Mutations in a minibinder against an archaeal putative nickel-responsive regulator

The binder covers a surface of this putative nickel-responsive regulator where a helix lies beside a beta sheet. The helix presents aspartates, an isoleucine and a histidine, while the sheet offers side chains and exposed backbone. The binder has 64 residues and meets this surface with two helices. All structures and binding outcomes described here are computed, and none is measured.

Target sequence: MRKFAVEQMVKITRVSLTLPQELLDELDRSLKAQNYSNRSEAIRDALRDFLASYKWRHELKGEIIGVMVLVYEHDVRGLTDTLIDIQHSSRGIMSTVQHVHIDAKNCLETSVVRGSAGEICKLVDRLGALRGVKQAKLVVVK

Starting binder sequence: SLEGEYSRQIRRLEREKAPLKAEIRRHLRAGDDAGFQRIYNKAMPVLDEISEYKKAREEERARQ

Folding the sequences together gives this model.
Amino acid sequence: MRKFAVEQMVKITRVSLTLPQELLDELDRSLKAQNYSNRSEAIRDALRDFLASYKWRHELKGEIIGVMVLVYEHDVRGLTDTLIDIQHSSRGIMSTVQHVHIDAKNCLETSVVRGSAGEICKLVDRLGALRGVKQAKLVVVK
Amino acid sequence: SLEGEYSRQIRRLEREKAPLKAEIRRHLRAGDDAGFQRIYNKAMPVLDEISEYKKAREEERARQ
């Protein structure tokens, strides 16, 4: 039986990172709000979430239901027209969008998606690659 | 011809689509979420019809 002495046996590797100062300041402020003891603890959890999200997309199979979230700058030349065309061509897997302005330059859009995991992941990747899209996320519900 | 009819319908709908997209851009610049949503929802059926006619036209061309 294996108790999890695994945590005590895990190798710890020292790495060096460079980060924008504003991002680091935000991290430090959130340590207090989220009860993290130090930067390494918070960064470890952030990396776990990032890798879990990436792994989920690569392991998703069959039909899924989820919510797609986009954040984008609406003034980027041609972006809005391109988004409309992509969203329309994806109507087989994507509901109409709900739209709000976050501020003068940025918009949030959400949509329910249902369909093959492969098609939905390709859509998320395609939208996220557009110039002016700041976030493209998928929350899988089923 | 059927192909000619499909092309005429596509041209008509493209003329309807262009002002809708321009209006969407105006609502975005104005920060008007309700206006955006209204015109976005109005544009989607027009795009649907264009897509249907283009599909029908391609099928007719394949028969010839």

Each trial mutates the working design, the best variant so far, and is compared with it.

1. Tyr40His weakens the modelled interaction. On the binder's second helix, Tyr40 rests against target Ile84 and Val97 and hydrogen-bonds to Gln87. Histidine keeps the Gln87 and Val97 contacts but loses Ile84, and binder Asn41 loses its bond to target Thr96. The smaller, more polar ring probably covers this hydrophobic patch less well. The starting sequence remains the working design.

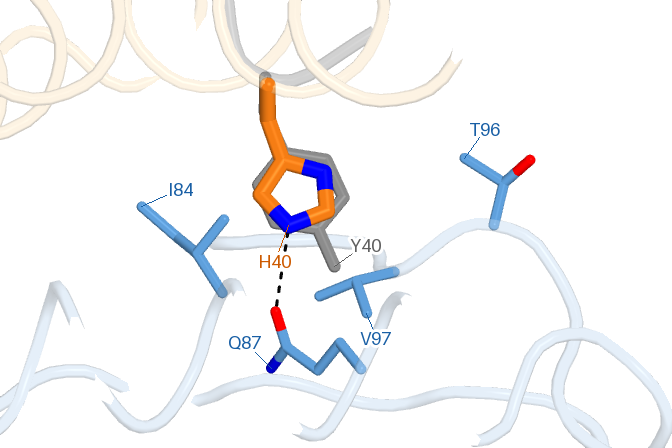
Tyr40His, with the old side chain in gray, the new one in orange, and target Ile84, Gln87, Thr96 and Val97 in blue. The close-ups each come from a single predicted structure, whose polar contacts are dashed; the text counts only contacts that most of the models share.

2. With Leu28Glu, predicted affinity is essentially unchanged. Leu28, on the first helix, touches target His74 and Thr80, and its backbone bonds to His101. Glutamate preserves all this and adds hydrogen bonds to target Tyr72 and Thr80. The cost of partly burying a charge may cancel that gain. Leucine stays.

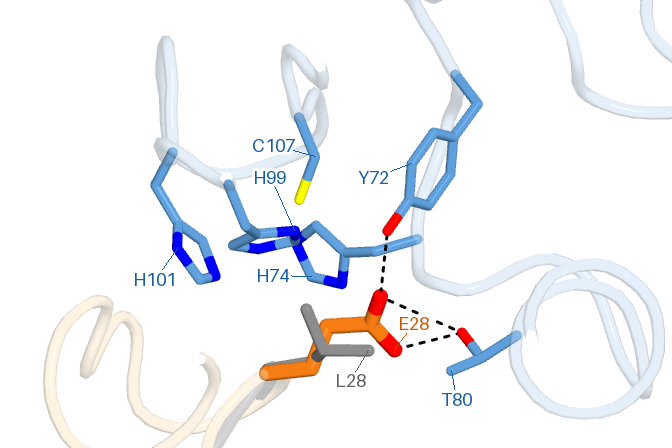
Leu28Glu among target Tyr72, His74, Thr80, His99, His101 and Cys107.

3. Phe36Arg is favored by the calculation. Both side chains lie against target His99 from the second helix, but arginine also forms a salt bridge with target Glu109. Elsewhere, binder Lys17 pairs with target Asp85, while contacts with target Thr96 and Val97 are lost. The new charge pairs plausibly outweigh those losses, and Arg36 enters the working design.

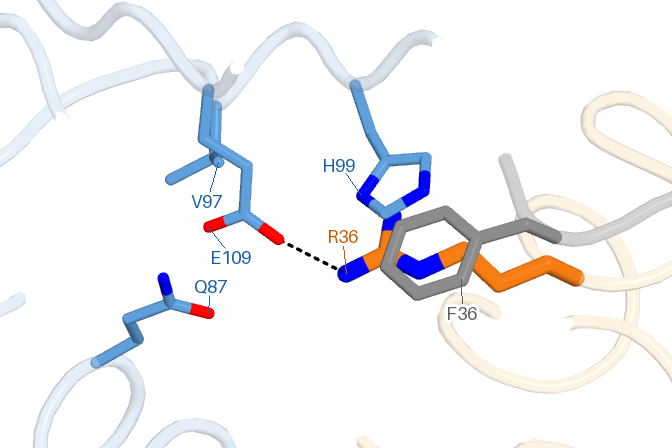
Phe36Arg with target Gln87, Val97, His99 and Glu109.

4. Predicted affinity rises with Lys21Tyr. The first-helix lysine lies across target Asp81 and Ile84, bonding to the Asp81 backbone and forming a salt bridge with Asp85. Tyrosine covers the same residues, drops the backbone bond and hydrogen-bonds to Asp85. Its rigid ring may cover the isoleucine better while still giving the aspartate a partner. Tyr21 is carried forward.

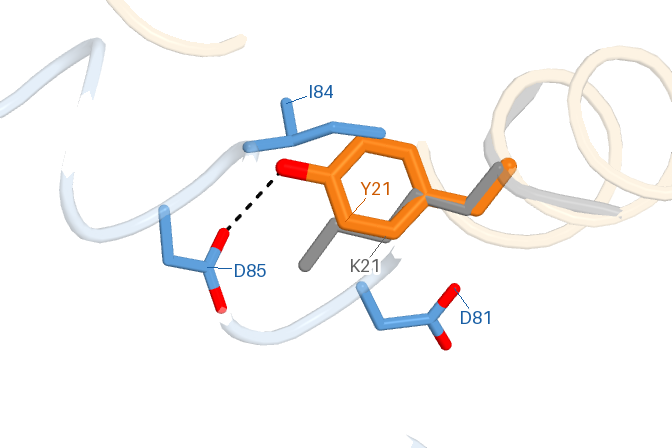
Lys21Tyr beside target Asp81, Ile84 and Asp85.

5. Asp48Leu makes the modelled interaction much weaker. Asp48, on the second helix, hydrogen-bonds to target His88 through both side chain and backbone, and pairs with the charge of Arg91. Leucine merely leans against these residues. New bonds from binder Leu47 and Ser51 to target His88 apparently cannot replace the carboxylate, so Asp48 is retained.

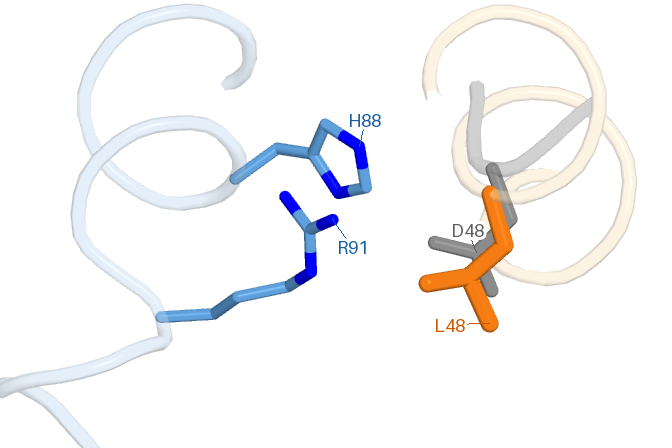
Asp48Leu with target His88 and Arg91.

6. Ile24Lys is strongly disfavored by the calculation. Ile24, on the first helix, makes a hydrophobic contact with target Ile84. Lysine trades it for a hydrogen bond to target Thr80 and a salt bridge with Asp81. Elsewhere, bonds to target His101 and Gln87 disappear as others form to Tyr72, Val97 and His99. A charge probably fits poorly in this nonpolar spot even when it finds partners. The mutation is dropped.

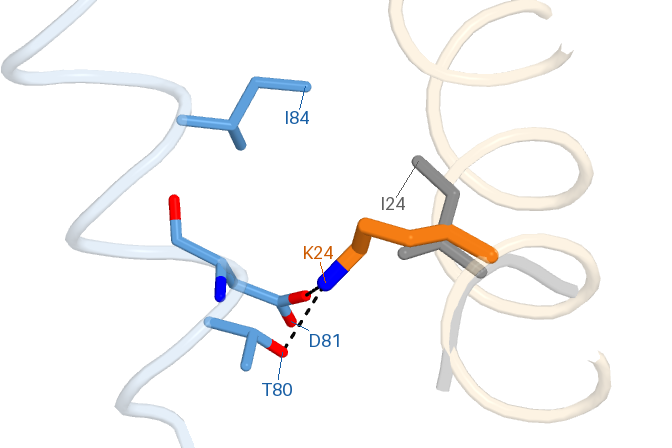
Ile24Lys near target Thr80, Asp81 and Ile84.

7. Under Arg29Asn + Gly31Ala + Leu47His, predicted affinity falls sharply. Beforehand, first-helix Arg29 grazes target His74 and Asp75, loop residue Gly31 brushes target His101, and second-helix Leu47 sits against target His88. The variant cannot be placed reliably on the target, so there are no new contacts to explain the result or single out a mutation. None is kept.

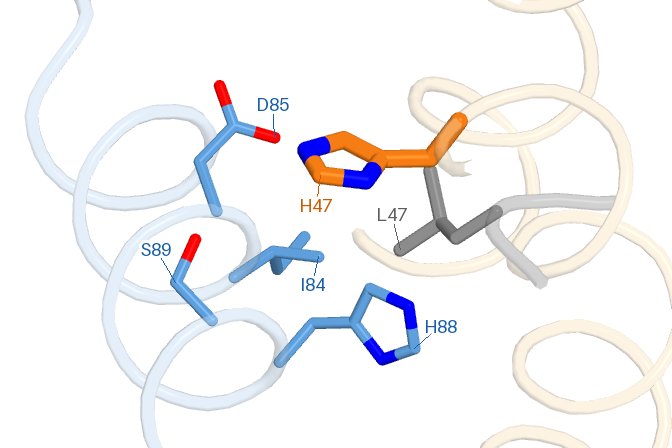
Leu47His with target Ile84, Asp85, His88 and Ser89.

8. The modelled interaction gets weaker with Arg36Thr. Threonine still touches target His99, but the salt bridge to Glu109 is gone. Binder Gln37 gains bonds to the backbone of target Val97 and His99, which seems too little to compensate. The working design keeps arginine.

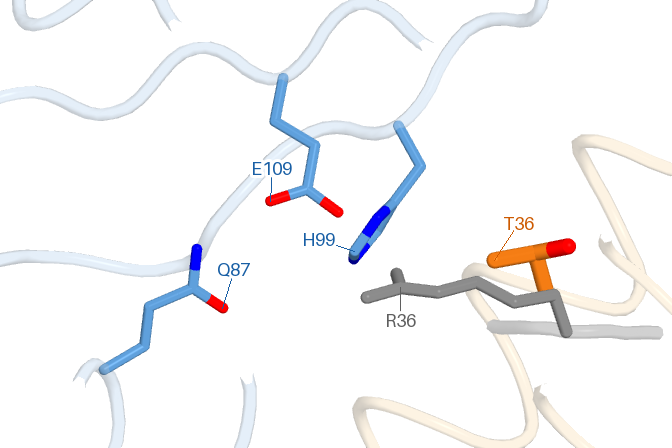
Arg36Thr alongside target Gln87, His99 and Glu109.

9. Arg36Gln lowers predicted affinity and is set aside. Glutamine is longer than threonine, yet it too contacts target His99 without engaging Glu109. Binder Gln37 and Tyr40 regain contacts with target Val97. Polarity alone therefore appears insufficient at binder position 36 without a bond to the glutamate.

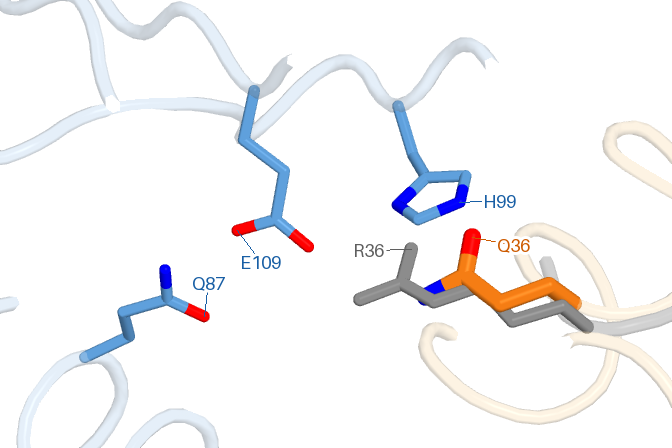
Arg36Gln alongside target Gln87, His99 and Glu109.

10. With Leu28Gln + Ala34Glu + Arg36Tyr, the modelled interaction gets stronger. Binder Gln28 hydrogen-bonds to target Tyr72 and Thr80, as glutamate does in trial 2, but carries no charge and nestles against His99 and Cys107 as well as His74 and Thr80. Binder Tyr36 stays against target His99 and replaces the Glu109 salt bridge with a hydrogen bond. Position 34, on the second helix, has no lasting target contact before or after. Some hydrogen bonding to target His101 is lost, while binder Gln37 and Tyr40 gain contacts along the strand. Gln28 and Tyr36 are plausible contributors, though neither is tested alone. All three mutations join the working design.

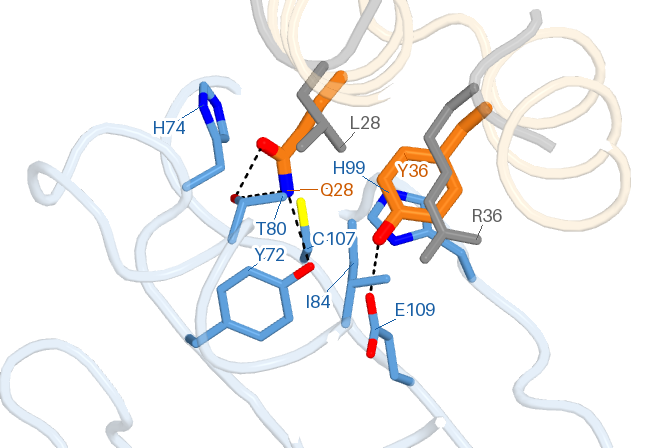
Leu28Gln + Arg36Tyr among target Tyr72, His74, Thr80, Ile84, His99, Cys107 and Glu109.

11. Arg29Lys + Asp33Asn + Asp48Leu is disfavored by the calculation. Binder position 29 remains peripheral. On the second helix, Asn33 keeps the aspartate's contact with target Val100 and its bond to the His101 backbone, but no longer rests against His101. Binder Leu48 again gives up the aspartate's bonds to target His88 and Arg91. Trial 5 makes that the likeliest cause, although the contacts do not explain why the penalty is smaller here. The working design is unchanged.

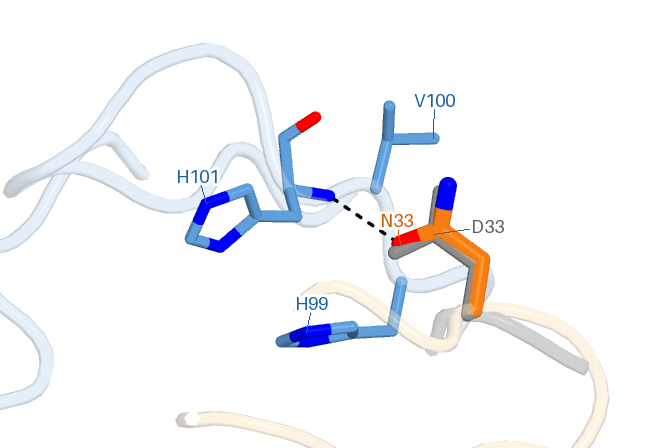
Asp33Asn next to target His99, Val100 and His101.

12. Tyr21Glu brings a steep fall in predicted affinity. The tyrosine's contact with target Ile84 and its hydrogen bond to Asp85 both vanish, and the new carboxylate sits close to Asp81 and Asp85. Charge repulsion probably compounds the loss of hydrophobic cover. Tyr21 stays.

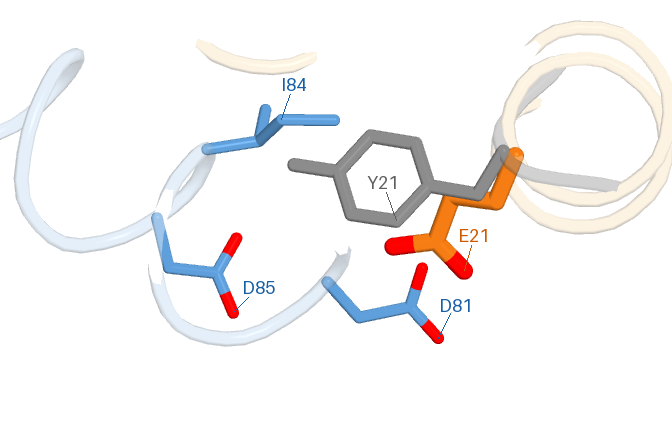
Tyr21Glu beside target Asp81, Ile84 and Asp85.

13. Tyr21Ala + Asp33Glu + Gln37Leu leaves the modelled interaction far weaker. Binder Ala21 scarcely reaches target Asp81 and loses Ile84 and Asp85 altogether. Binder Glu33 retains the bond to the target His101 backbone. On the second helix, Leu37 lacks the amide that links glutamine to the backbone of target Val97 and His99. The losses at binder positions 21 and 37 could both matter, but their shares cannot be separated. The set is discarded.

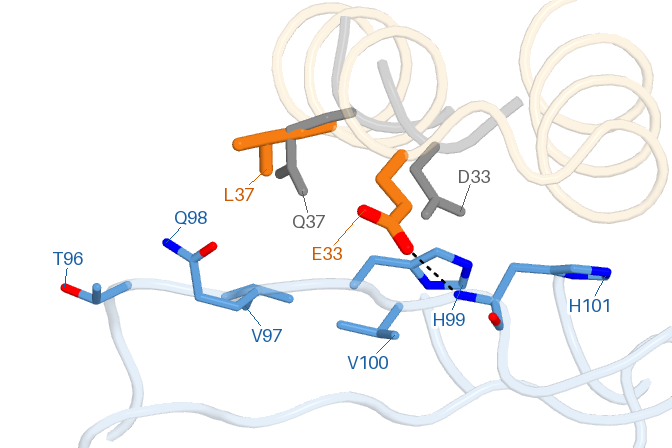
Asp33Glu + Gln37Leu along target residues Thr96 to His101.

14. Glu52Ala makes no appreciable difference in the calculation. Neither side chain holds a steady contact with the target from this second-helix position, which fits the neutral result. The working design retains glutamate.

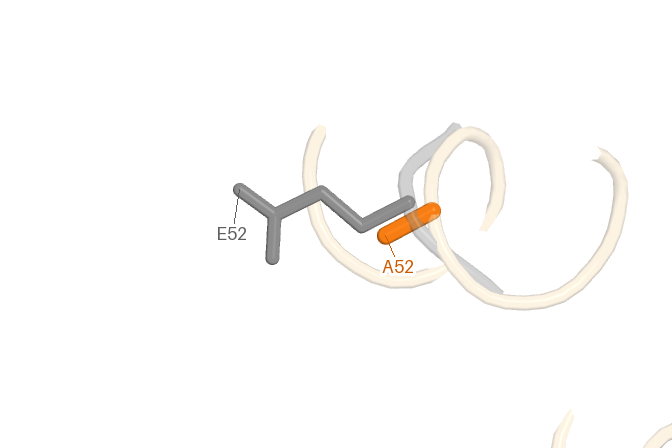
Glu52Ala, with no target residue near enough to be drawn.

15. The calculation heavily disfavors Tyr21Phe + Met44Tyr + Asp48Tyr. Binder Phe21 still covers target Asp81 and Ile84 but has no hydroxyl for Asp85. On the second helix, Tyr44 contacts target His88 and Arg91, as methionine does. Binder Tyr48 keeps its backbone bond to target His88 but loses the side-chain bond and the Arg91 salt bridge. The missing polar contacts are a likely cause, consistent with the other replacements of Asp48, though no mutation is isolated. None is adopted.

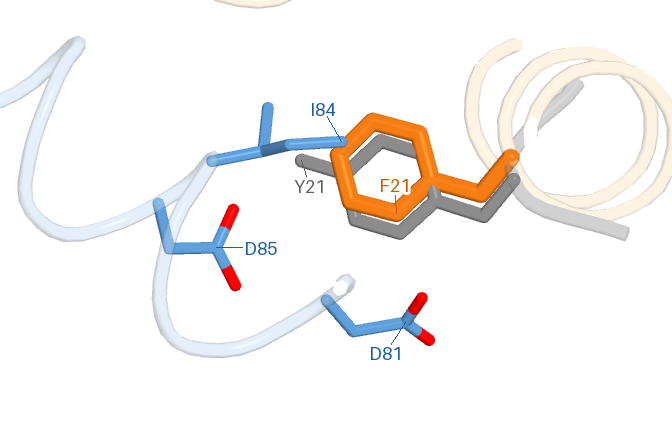
Tyr21Phe beside target Asp81, Ile84 and Asp85.

16. For Tyr36Phe + Gln37Met + Leu47Ala, predicted affinity falls. Binder Phe36 remains against target His99 without bonding to Glu109. Binder Met37 lies along target Gln98 and His99 but cannot make glutamine's bonds to the backbone, and the smaller Ala47 still touches target His88. Exchanging hydrogen bonds for simple contact may explain the combined result, and the working design stands.

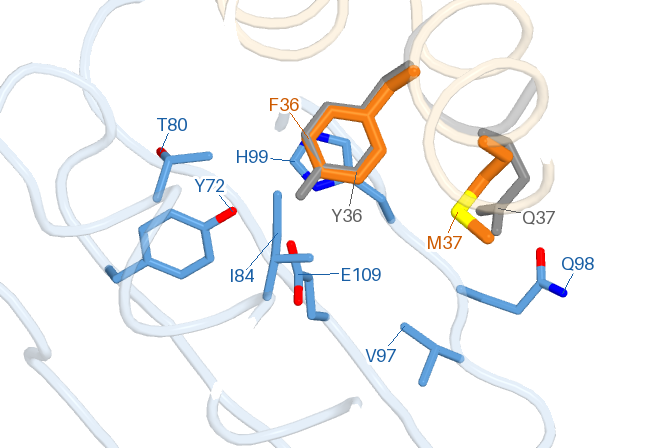
Gln37Met + Tyr36Phe with target Tyr72, Thr80, Ile84, Val97, Gln98, His99 and Glu109.

The best design overall is the one from trial 10, which differs from the start by Lys21Tyr + Leu28Gln + Ala34Glu + Phe36Tyr. Its modelled interaction is much stronger than that of the starting design, and its interface is predicted with confidence.

Final binder sequence: SLEGEYSRQIRRLEREKAPLYAEIRRHQRAGDDEGYQRIYNKAMPVLDEISEYKKAREEERARQ

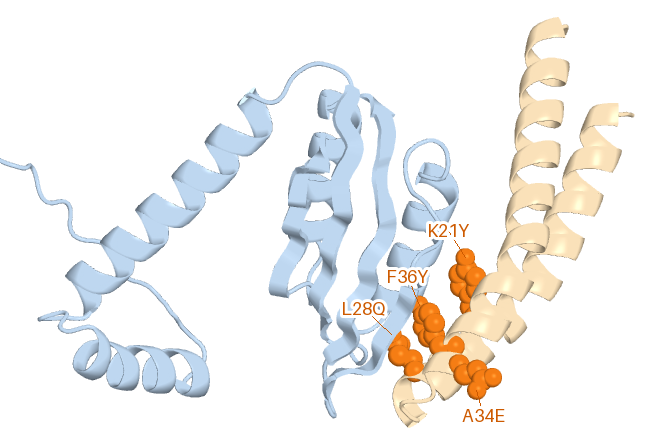
The final complex, with the target in pale blue, the binder in pale orange and the side chains that differ from the start as orange spheres.

Along the target helix, the predictions favor hydrophobic cover for Ile84, supplied by binder Ile24, Tyr21 and Tyr40, with the tyrosines also bonding to target Asp85 and Gln87. Binder Lys17 and Arg25 complement the helix's aspartates. At target His88 and Arg91, the calculation prefers aspartate at binder position 48, flanked by nonpolar Met44 and Leu47.

Toward the sheet, the predictions favor a side chain at binder position 36 that lies against target His99 and bonds to Glu109, as arginine and tyrosine do. The best design also places a neutral amide, Gln28, by target Tyr72 and Thr80, and uses binder Asp33 and Gln37 to bond to exposed target backbone. On the binder, the predictions argue against an acid at 21, lysine at 24, histidine at 40 and loss of the carboxylate at 48. With less certainty, because the evidence comes from combined mutations, they also disfavor a nonpolar side chain at 37.